A glutamate on one strand of the target, the chaperone NapD from Gammaproteobacteria, stood out at this site: it was a charge among hydrophobic neighbours, with the starting nanobody's CDR2 gathered around it. Every structure and outcome we will see was computed, and none was measured experimentally.

Here is the target: MTEILHIASFIVRHREPGASALDDFLTGAPQMQCVARADGRSIVLCEGESETELMQAIDALQALQGVLGVSLVYHHAEPRDELLQEIEP

And the starting binder: QVQLQESGGGLVQAGGSLRLSCAASGRTFTPYGMGWFRQAPGKEREFVTAITPLRGITNYADSVKGRFTISRDNAKNTAYLQMNSLKPEDTAVYYCAGRRIDGFSPNGPGVYWGQGTQVTVSS

Folding the sequences together gives this model.
């Protein structure tokens, strides 16, 4: 059975205290990491095992103090055995 | 835009080992899926291995499974390829490749290539 990898990016909009809440949350979530932050927005990369996990991550991020909203801006699912294999021009 | 530079190639006898490094500069490495490809003289470039940005989930070509190990150190912006039990068939130029997978790469395939490092395995 081929494992399916889900890779997603969220834009987390937040007030200043929301940045700290987000950082604290991410220390306990190794499948997610903030990869950029500017102007009250943080880009969070997520490697999930399912769409359900991605939805749960969005819900958790939206519940953080100081978070104004979370947008899923990228989602890609591919079989593990096809990871990066088709990198041709 | 990320710039990739391979190192660690060289000449080694069959059965030997080499460790390749791929250092990234210009931007943070973390949002990139990383891989290694190789091209032997007269052949097409072929996939060797890849690793995901955060959980380090890997994929290997059948010809290298059990002998090669990919890893990454996001803090150092570096990916590695540990090559053990090398065979003459592994002789090739090895290329590091990166694909930004966070959705913020609007121009086409978004694949970045290193310049390559020669690995030669003698019998």
């Amino acid at each position: 059975m081929t494992e399916i990898l889900h890779i997603a990016s969220f834009i987390v909009r937040h007030r200043e205290p929301g940045a700290s809440a987000l950082d604290d949350f991410l220390t306990g979530a190794p499948q997610m990491q903030c990869v950029a932050r500017a102007d009250g927005r943080s880009i969070v990369l997520c490697e999930g095992e399912s769409e359900t996990e991605l939805m749960q991550a969005i819900d958790a991020l939206q519940a953080l103090q100081g978070v104004l909203g979370v947008s899923l801006v990228y989602h890609h699912a591919e079989p593990r055995d096809e990871l990066l294999q088709e990198i041709e021009p | 835009q990320v710039q990739l530079q391979e190192s660690g190639g060289g000449l080694v006898q069959a059965g030997g080992s080499l460790r390749l490094s791929c250092a990234a500069s210009g931007r943070t490495f973390t949002p990139y899926g990383m891989g290694w490809f190789r091209q032997a003289p007269g052949k097409e470039r072929e996939f060797v291995t890849a690793i995901t940005p955060l959980r380090g989930i890997t994929n290997y070509a059948d010809s290298v499974k059990g002998r090669f190990t990919i890893s990454r150190d996001n803090a150092k912006n570096t990916a590695y390829l540990q090559m053990n039990s090398l065979k003459p068939e592994d002789t090739a130029v090895y290329y590091c490749a990166g694909r930004r997978i966070d959705g913020f790469s609007p121009n086409g395939p978004g694949v970045y290539w290193g310049q390559g490092t020669q690995v030669t395995v003698s019998s």

Numbering is sequential along each chain, without antibody conventions. Mutated residues belong to the binder, and the residues they touch to the target. Each variant was compared with its parent, the best design up to then.

## L54F/F104L

In CDR2, L54 lay against M32, Q33, L45 and that glutamate, E47. In CDR3, F104 touched I11 and I43. Modelling L54F/F104L suggested better binding, and this variant became the parent. F54 traded M32 for Q31 and kept its backbone hydrogen bond to E47, while L104 retained only I43. The binder's R55 gained a salt bridge with the target's E53. The ring may have covered the strands better, though neither mutation was tested alone.

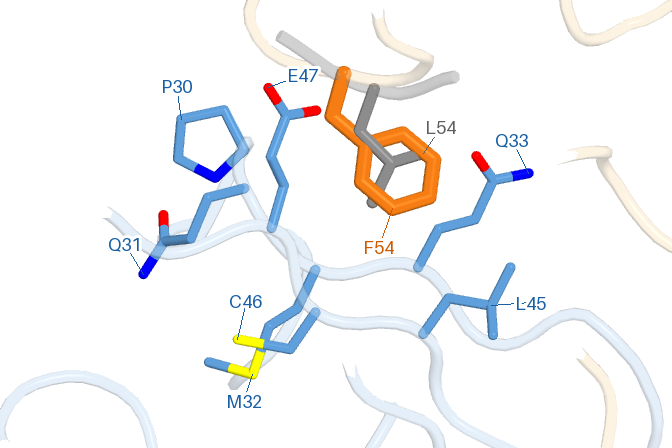
L54F beside the target's Q31, Q33, L45 and E47, with the old side chain gray, the new one orange and target residues blue. In every panel, a dashed line is a polar contact in that particular model; a bond that most other predictions lack is treated as absent in the text.

## A50V/I101L

A50 in CDR2 rested on L83 and L84, and I101 in CDR3 on I7, L45 and Y74. With A50V/I101L, predicted engagement waned. The model could not place the binder reliably. Perhaps branched valine crowded the target's leucines.

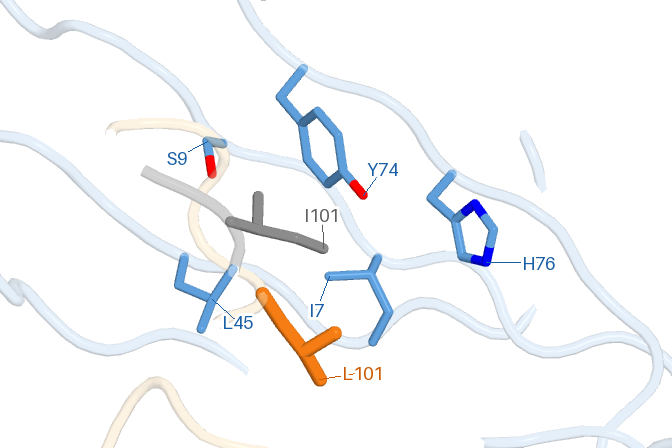
I101L near the target's I7, L45 and Y74.

## N59K/G103W

N59 in CDR2 hydrogen-bonded to the backbone of D81, while G103 in CDR3 grazed I43 and V73. N59K/G103W produced far weaker predicted binding, with no dependable pose. Lysine might seem to suit an aspartate, but it may have been unable to replace a short amide's bond to the backbone.

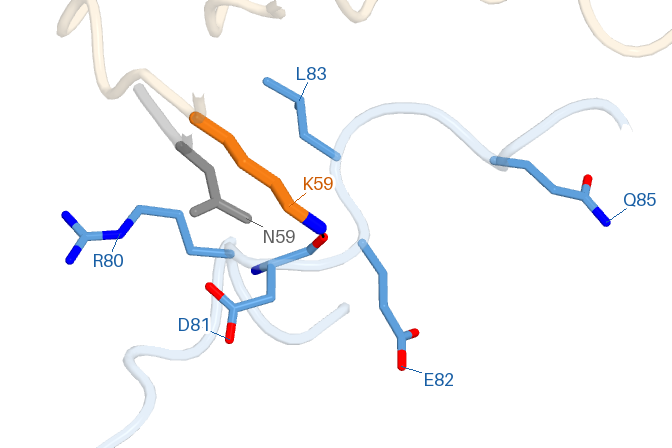
N59K near the target's R80, D81 and E82.

## F29I/Y32R

In CDR1, F29 touched A36, and Y32 lay against I7, H76 and L83. Given F29I/Y32R, the binder was expected to bind worse. Its placement was uncertain, but arginine plausibly suited that largely hydrophobic patch poorly.

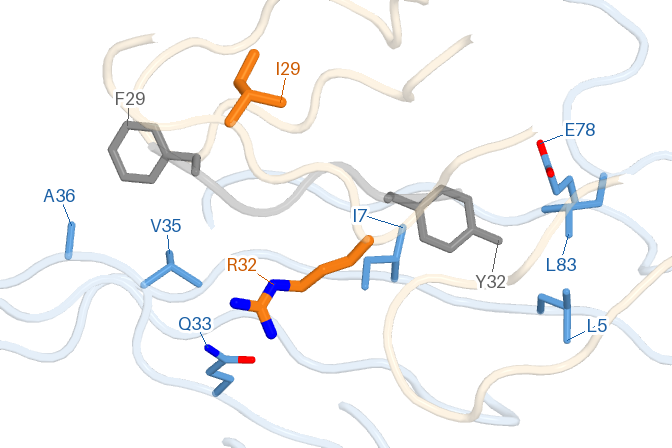
F29I/Y32R overlaid on the parent's pose, with the target's I7, A36 and L83.

## F54H/D102Y

F54 covered Q31, Q33, L45 and E47, whereas D102 in CDR3 only brushed S9. In the model, F54H/D102Y bound far less strongly than the parent and found no convincing pose. A smaller, more polar ring may have been a poor partner for L45.

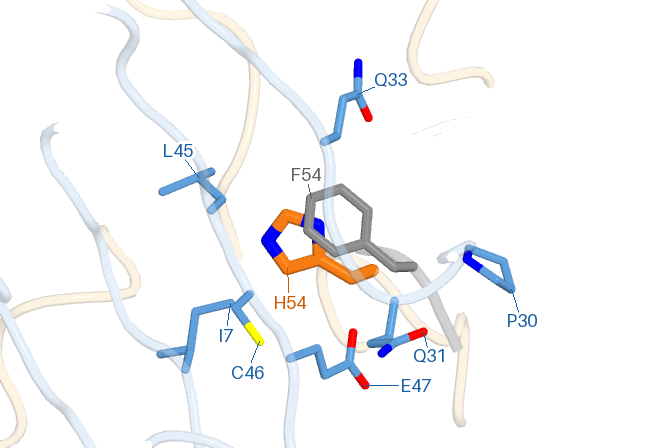
F54H overlaid on the parent's pose, with the target's Q33, L45 and E47.

## G33S/I101L

G33 in CDR1 skimmed L84, and I101 still sat on I7, L45 and Y74. G33S/I101L was predicted to be about level with the parent, which stayed. S33 lightly met E78, L83 and L84, and L101 exchanged L45 for H76. Leucine was tolerable here, which cast suspicion back on A50V.

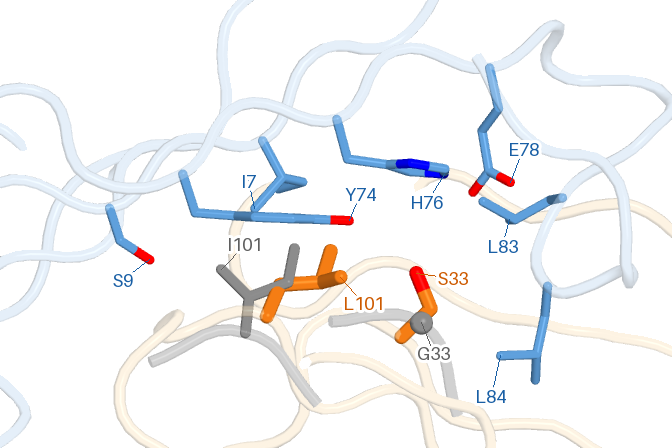
G33S/I101L with the target's I7, Y74, H76 and L84.

## R99Y/L104F

R99 in CDR3 touched H76 and formed a salt bridge with E78, while L104 rested on I43. Modelling R99Y/L104F suggested poorer binding, without a trustworthy pose. Tyrosine could not supply the salt bridge, a likely cost, although the mutation also came with a return to the original ring at 104.

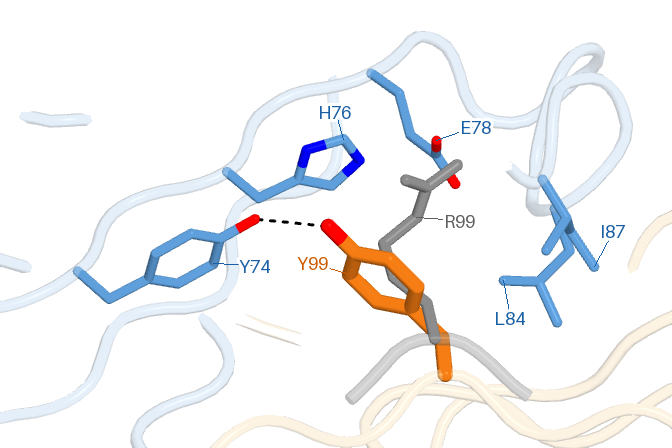
R99Y near the target's H76 and E78.

## F29I/L104I

F29 contacted A36, and L104 contacted I43. Computed engagement by F29I/L104I fell sharply, and no reliable pose emerged. Both replacements stayed hydrophobic, so shape may have mattered, but these contacts did not explain so large a drop.

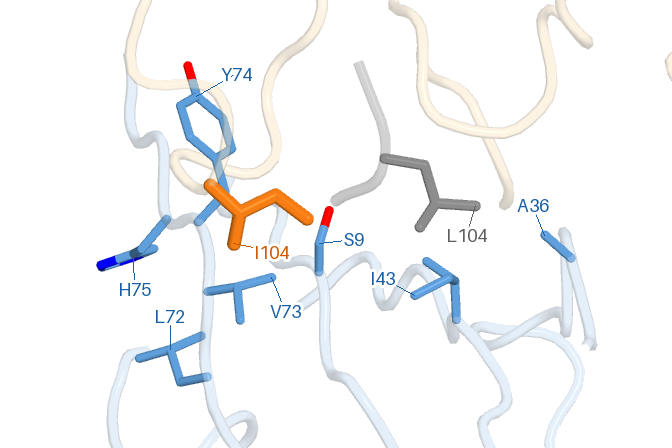
L104I overlaid on the parent's pose, near the target's I43.

## R99Y/P109M

R99 paired with E78, and P109, further along CDR3, leaned on Y74. R99Y/P109M gave much weaker predicted binding and no settled placement. The charge pair was again removed, and losing proline may also have loosened the loop.

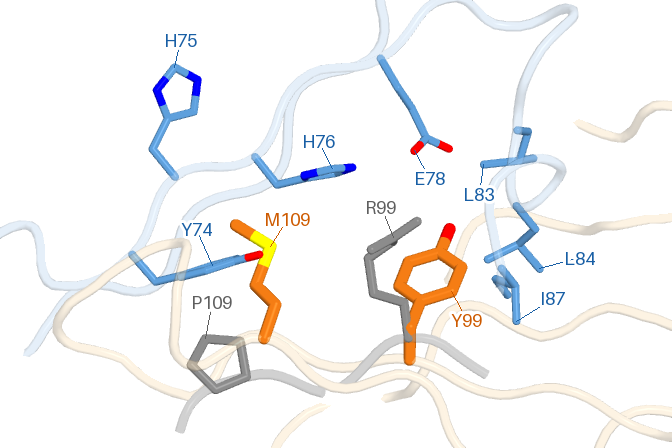
R99Y/P109M overlaid on the parent's pose, with the target's Y74, H76 and E78.

## Y32L/P53S

Y32 touched I7, H76 and L83, while P53 in CDR2 grazed I7 and E47. With Y32L/P53S, the binder was expected to bind worse. L32 reached only I7 and L45. S53 gained a backbone hydrogen bond to E47, but the binder's T58 lost its bond to R80. The new bond apparently did not repay the loss of an aromatic ring and a rigid proline.

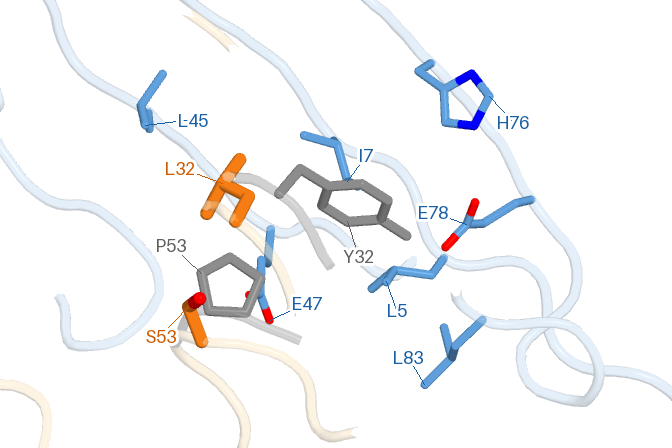
Y32L/P53S with the target's I7, L45 and E47.

## F29H/Y32W

These CDR1 rings touched A36 and the patch around I7, respectively. In the model, F29H/Y32W bound about as strongly as the parent, which was retained. H29 made no lasting contact, while W32 spread over L5, I7, E47 and L83. A large aromatic seemed acceptable at 32, and the A36 contact looked dispensable.

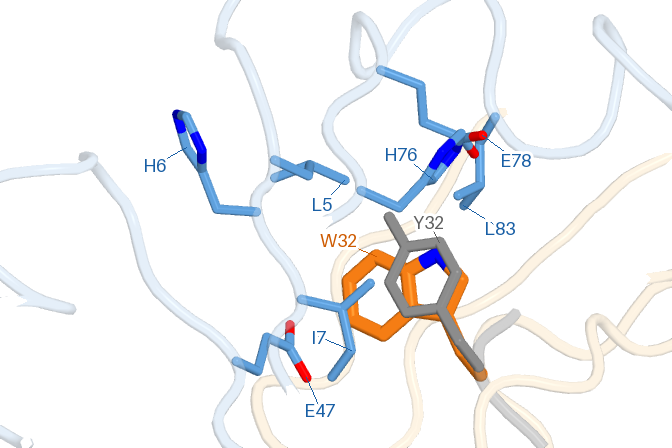
Y32W with the target's L5, I7, E47 and L83.

## F54Y/N59S

F54 lay across the surface around L45, and N59 held the backbone of D81. F54Y/N59S was predicted to be far looser than the parent, and its pose was unresolved. The added hydroxyl may have fitted badly, or serine may have been too short to reach D81.

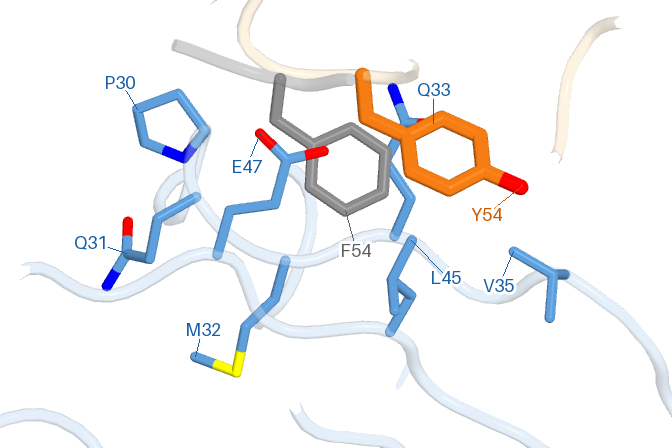
F54Y near the target's Q33, L45 and E47.

## A50S/T52R

In CDR2, A50 touched L83 and L84, while T52 hydrogen-bonded to E47 and touched L83. Modelling A50S/T52R suggested better binding, making it the new parent. R52 formed salt bridges with E47 and E78, hydrogen-bonded to the backbone of R80, and lay along L5 and L83. S50 kept L84. The pose shifted, costing F54 its backbone bond. A long cation spanning the glutamates was the likeliest reason, though serine's share was unknown.

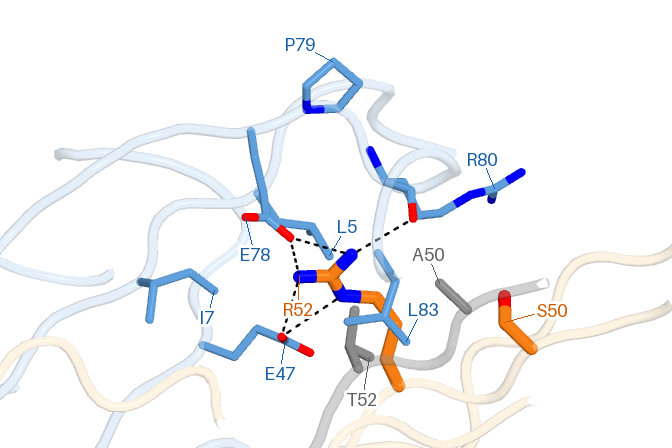
A50S/T52R with the target's L5, E47, E78, R80 and L83.

## R52T/P53S

R52 now linked E47 and E78, and P53 just brushed E47. With R52T/P53S, predicted engagement collapsed, leaving no credible pose. Threonine had served in earlier parents, so the drop may have reflected both lost salt bridges and a more flexible CDR2.

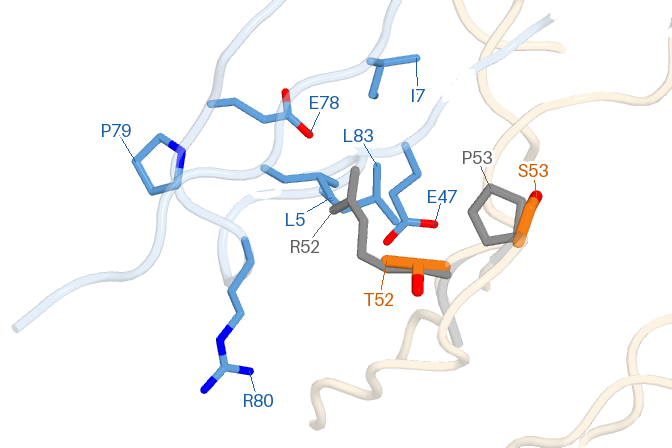
R52T/P53S with the target's E47, E78 and R80.

## T30I/I57P

T30 in CDR1 skimmed V35, and I57 in CDR2 rested against R80. T30I/I57P produced far weaker computed binding and no secure placement. Proline may have distorted the binder's backbone beside R80.

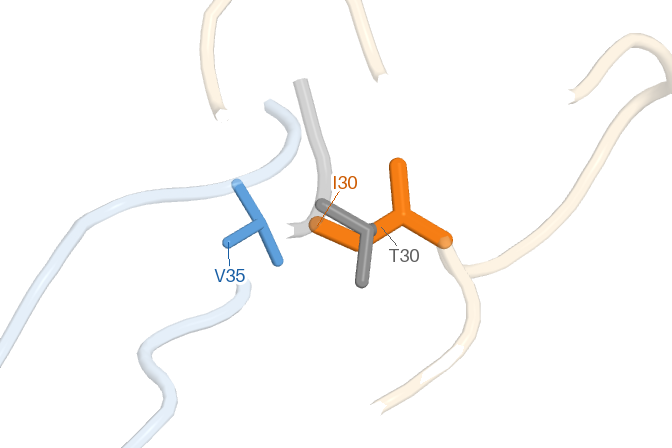
T30I near the target's V35.

## G33F/L104S

G33 lay just within reach of L83 and L84, and L104 now touched S9. Given G33F/L104S, the binder was expected to bind much worse, and its pose was undetermined. Position 33 had accepted serine but perhaps lacked room for a ring, and 104 had also lost its hydrophobic bulk.

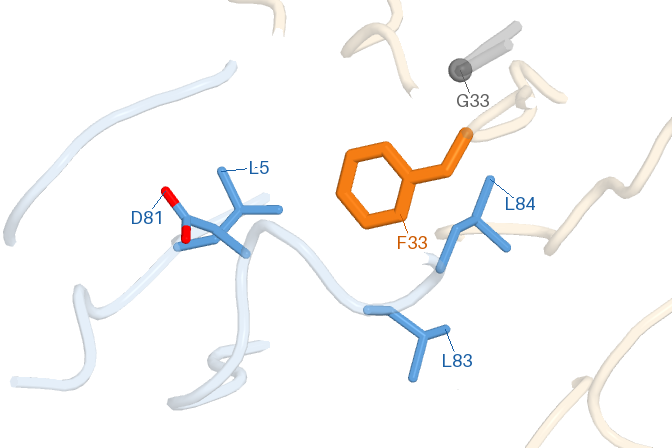
G33F near the target's L83 and L84.

## P31I/G103Y

P31 in CDR1 touched the target's Q33, and G103 grazed Y74. In the model, P31I/G103Y bound more strongly, and it became the parent. I31 settled on L45, and the binder's T30 gained a hydrogen bond to Q33. Y103 only brushed Y74 and H76. Better coverage of L45 may have helped, but the mutations were not separated.

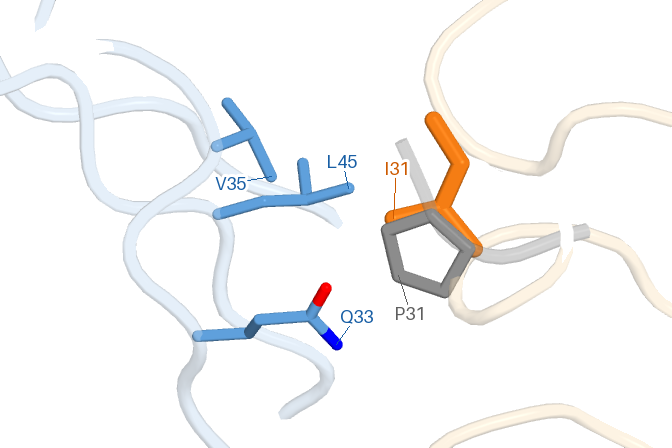
P31I with the target's Q33, V35 and L45.

## R52T/F54S

R52 bridged E47 and E78, while F54 covered Q31, Q33, L45 and E47. R52T/F54S was predicted to be far looser than the parent, with no reliable pose. Removing a charged anchor and a broad hydrophobic face together probably left CDR2 little to grip with.

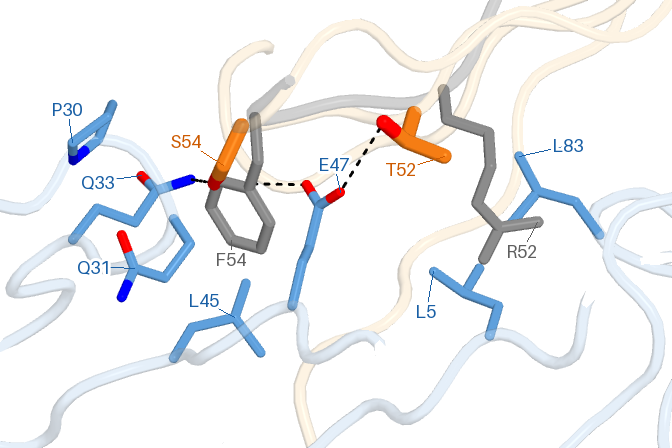
R52T/F54S with the target's Q33, L45, E47 and L83.

## What NapD asked of a binder

The best design carried P31I/A50S/T52R/L54F/G103Y/F104L. It had a confidently modelled interface and far better predicted binding than the start.

Here is its sequence: QVQLQESGGGLVQAGGSLRLSCAASGRTFTIYGMGWFRQAPGKEREFVTSIRPFRGITNYADSVKGRFTISRDNAKNTAYLQMNSLKPEDTAVYYCAGRRIDYLSPNGPGVYWGQGTQVTVSS

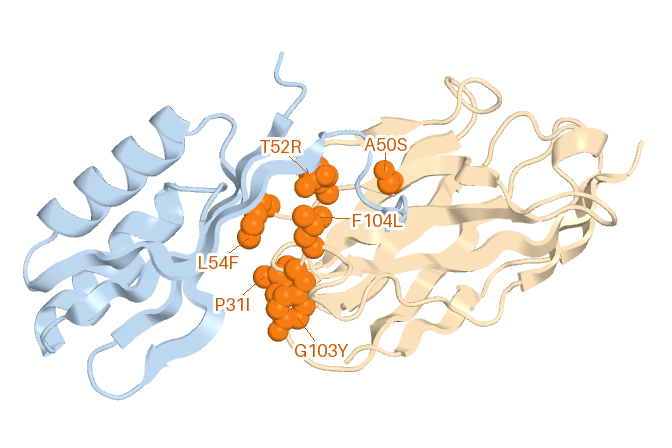
The whole final complex, with the target pale blue, the binder pale orange and side chains that differ from the start as orange spheres.

Since mutations came in pairs, the preferences at single positions remained inferences. The predictions favored arginines facing the target's glutamates: R52 between E47 and E78, R55 against E49 and E53, and R99 against E78. They also favored hydrophobic cover, with F54 and I31 over L45, an aliphatic residue at 101 over I7, and framework F37 and CDR3 V111 on L84.

Around that core, the binder fared best in the model with an aromatic at 32, small residues at 33 and 50, proline at 53, leucine at 104, and I57 and N59 beside the target's R80 and D81. The changes to avoid, on these predictions, were removing the charge at 52 or 99, making 54 more polar, crowding the target's L83 and L84, and removing or adding proline in CDR2.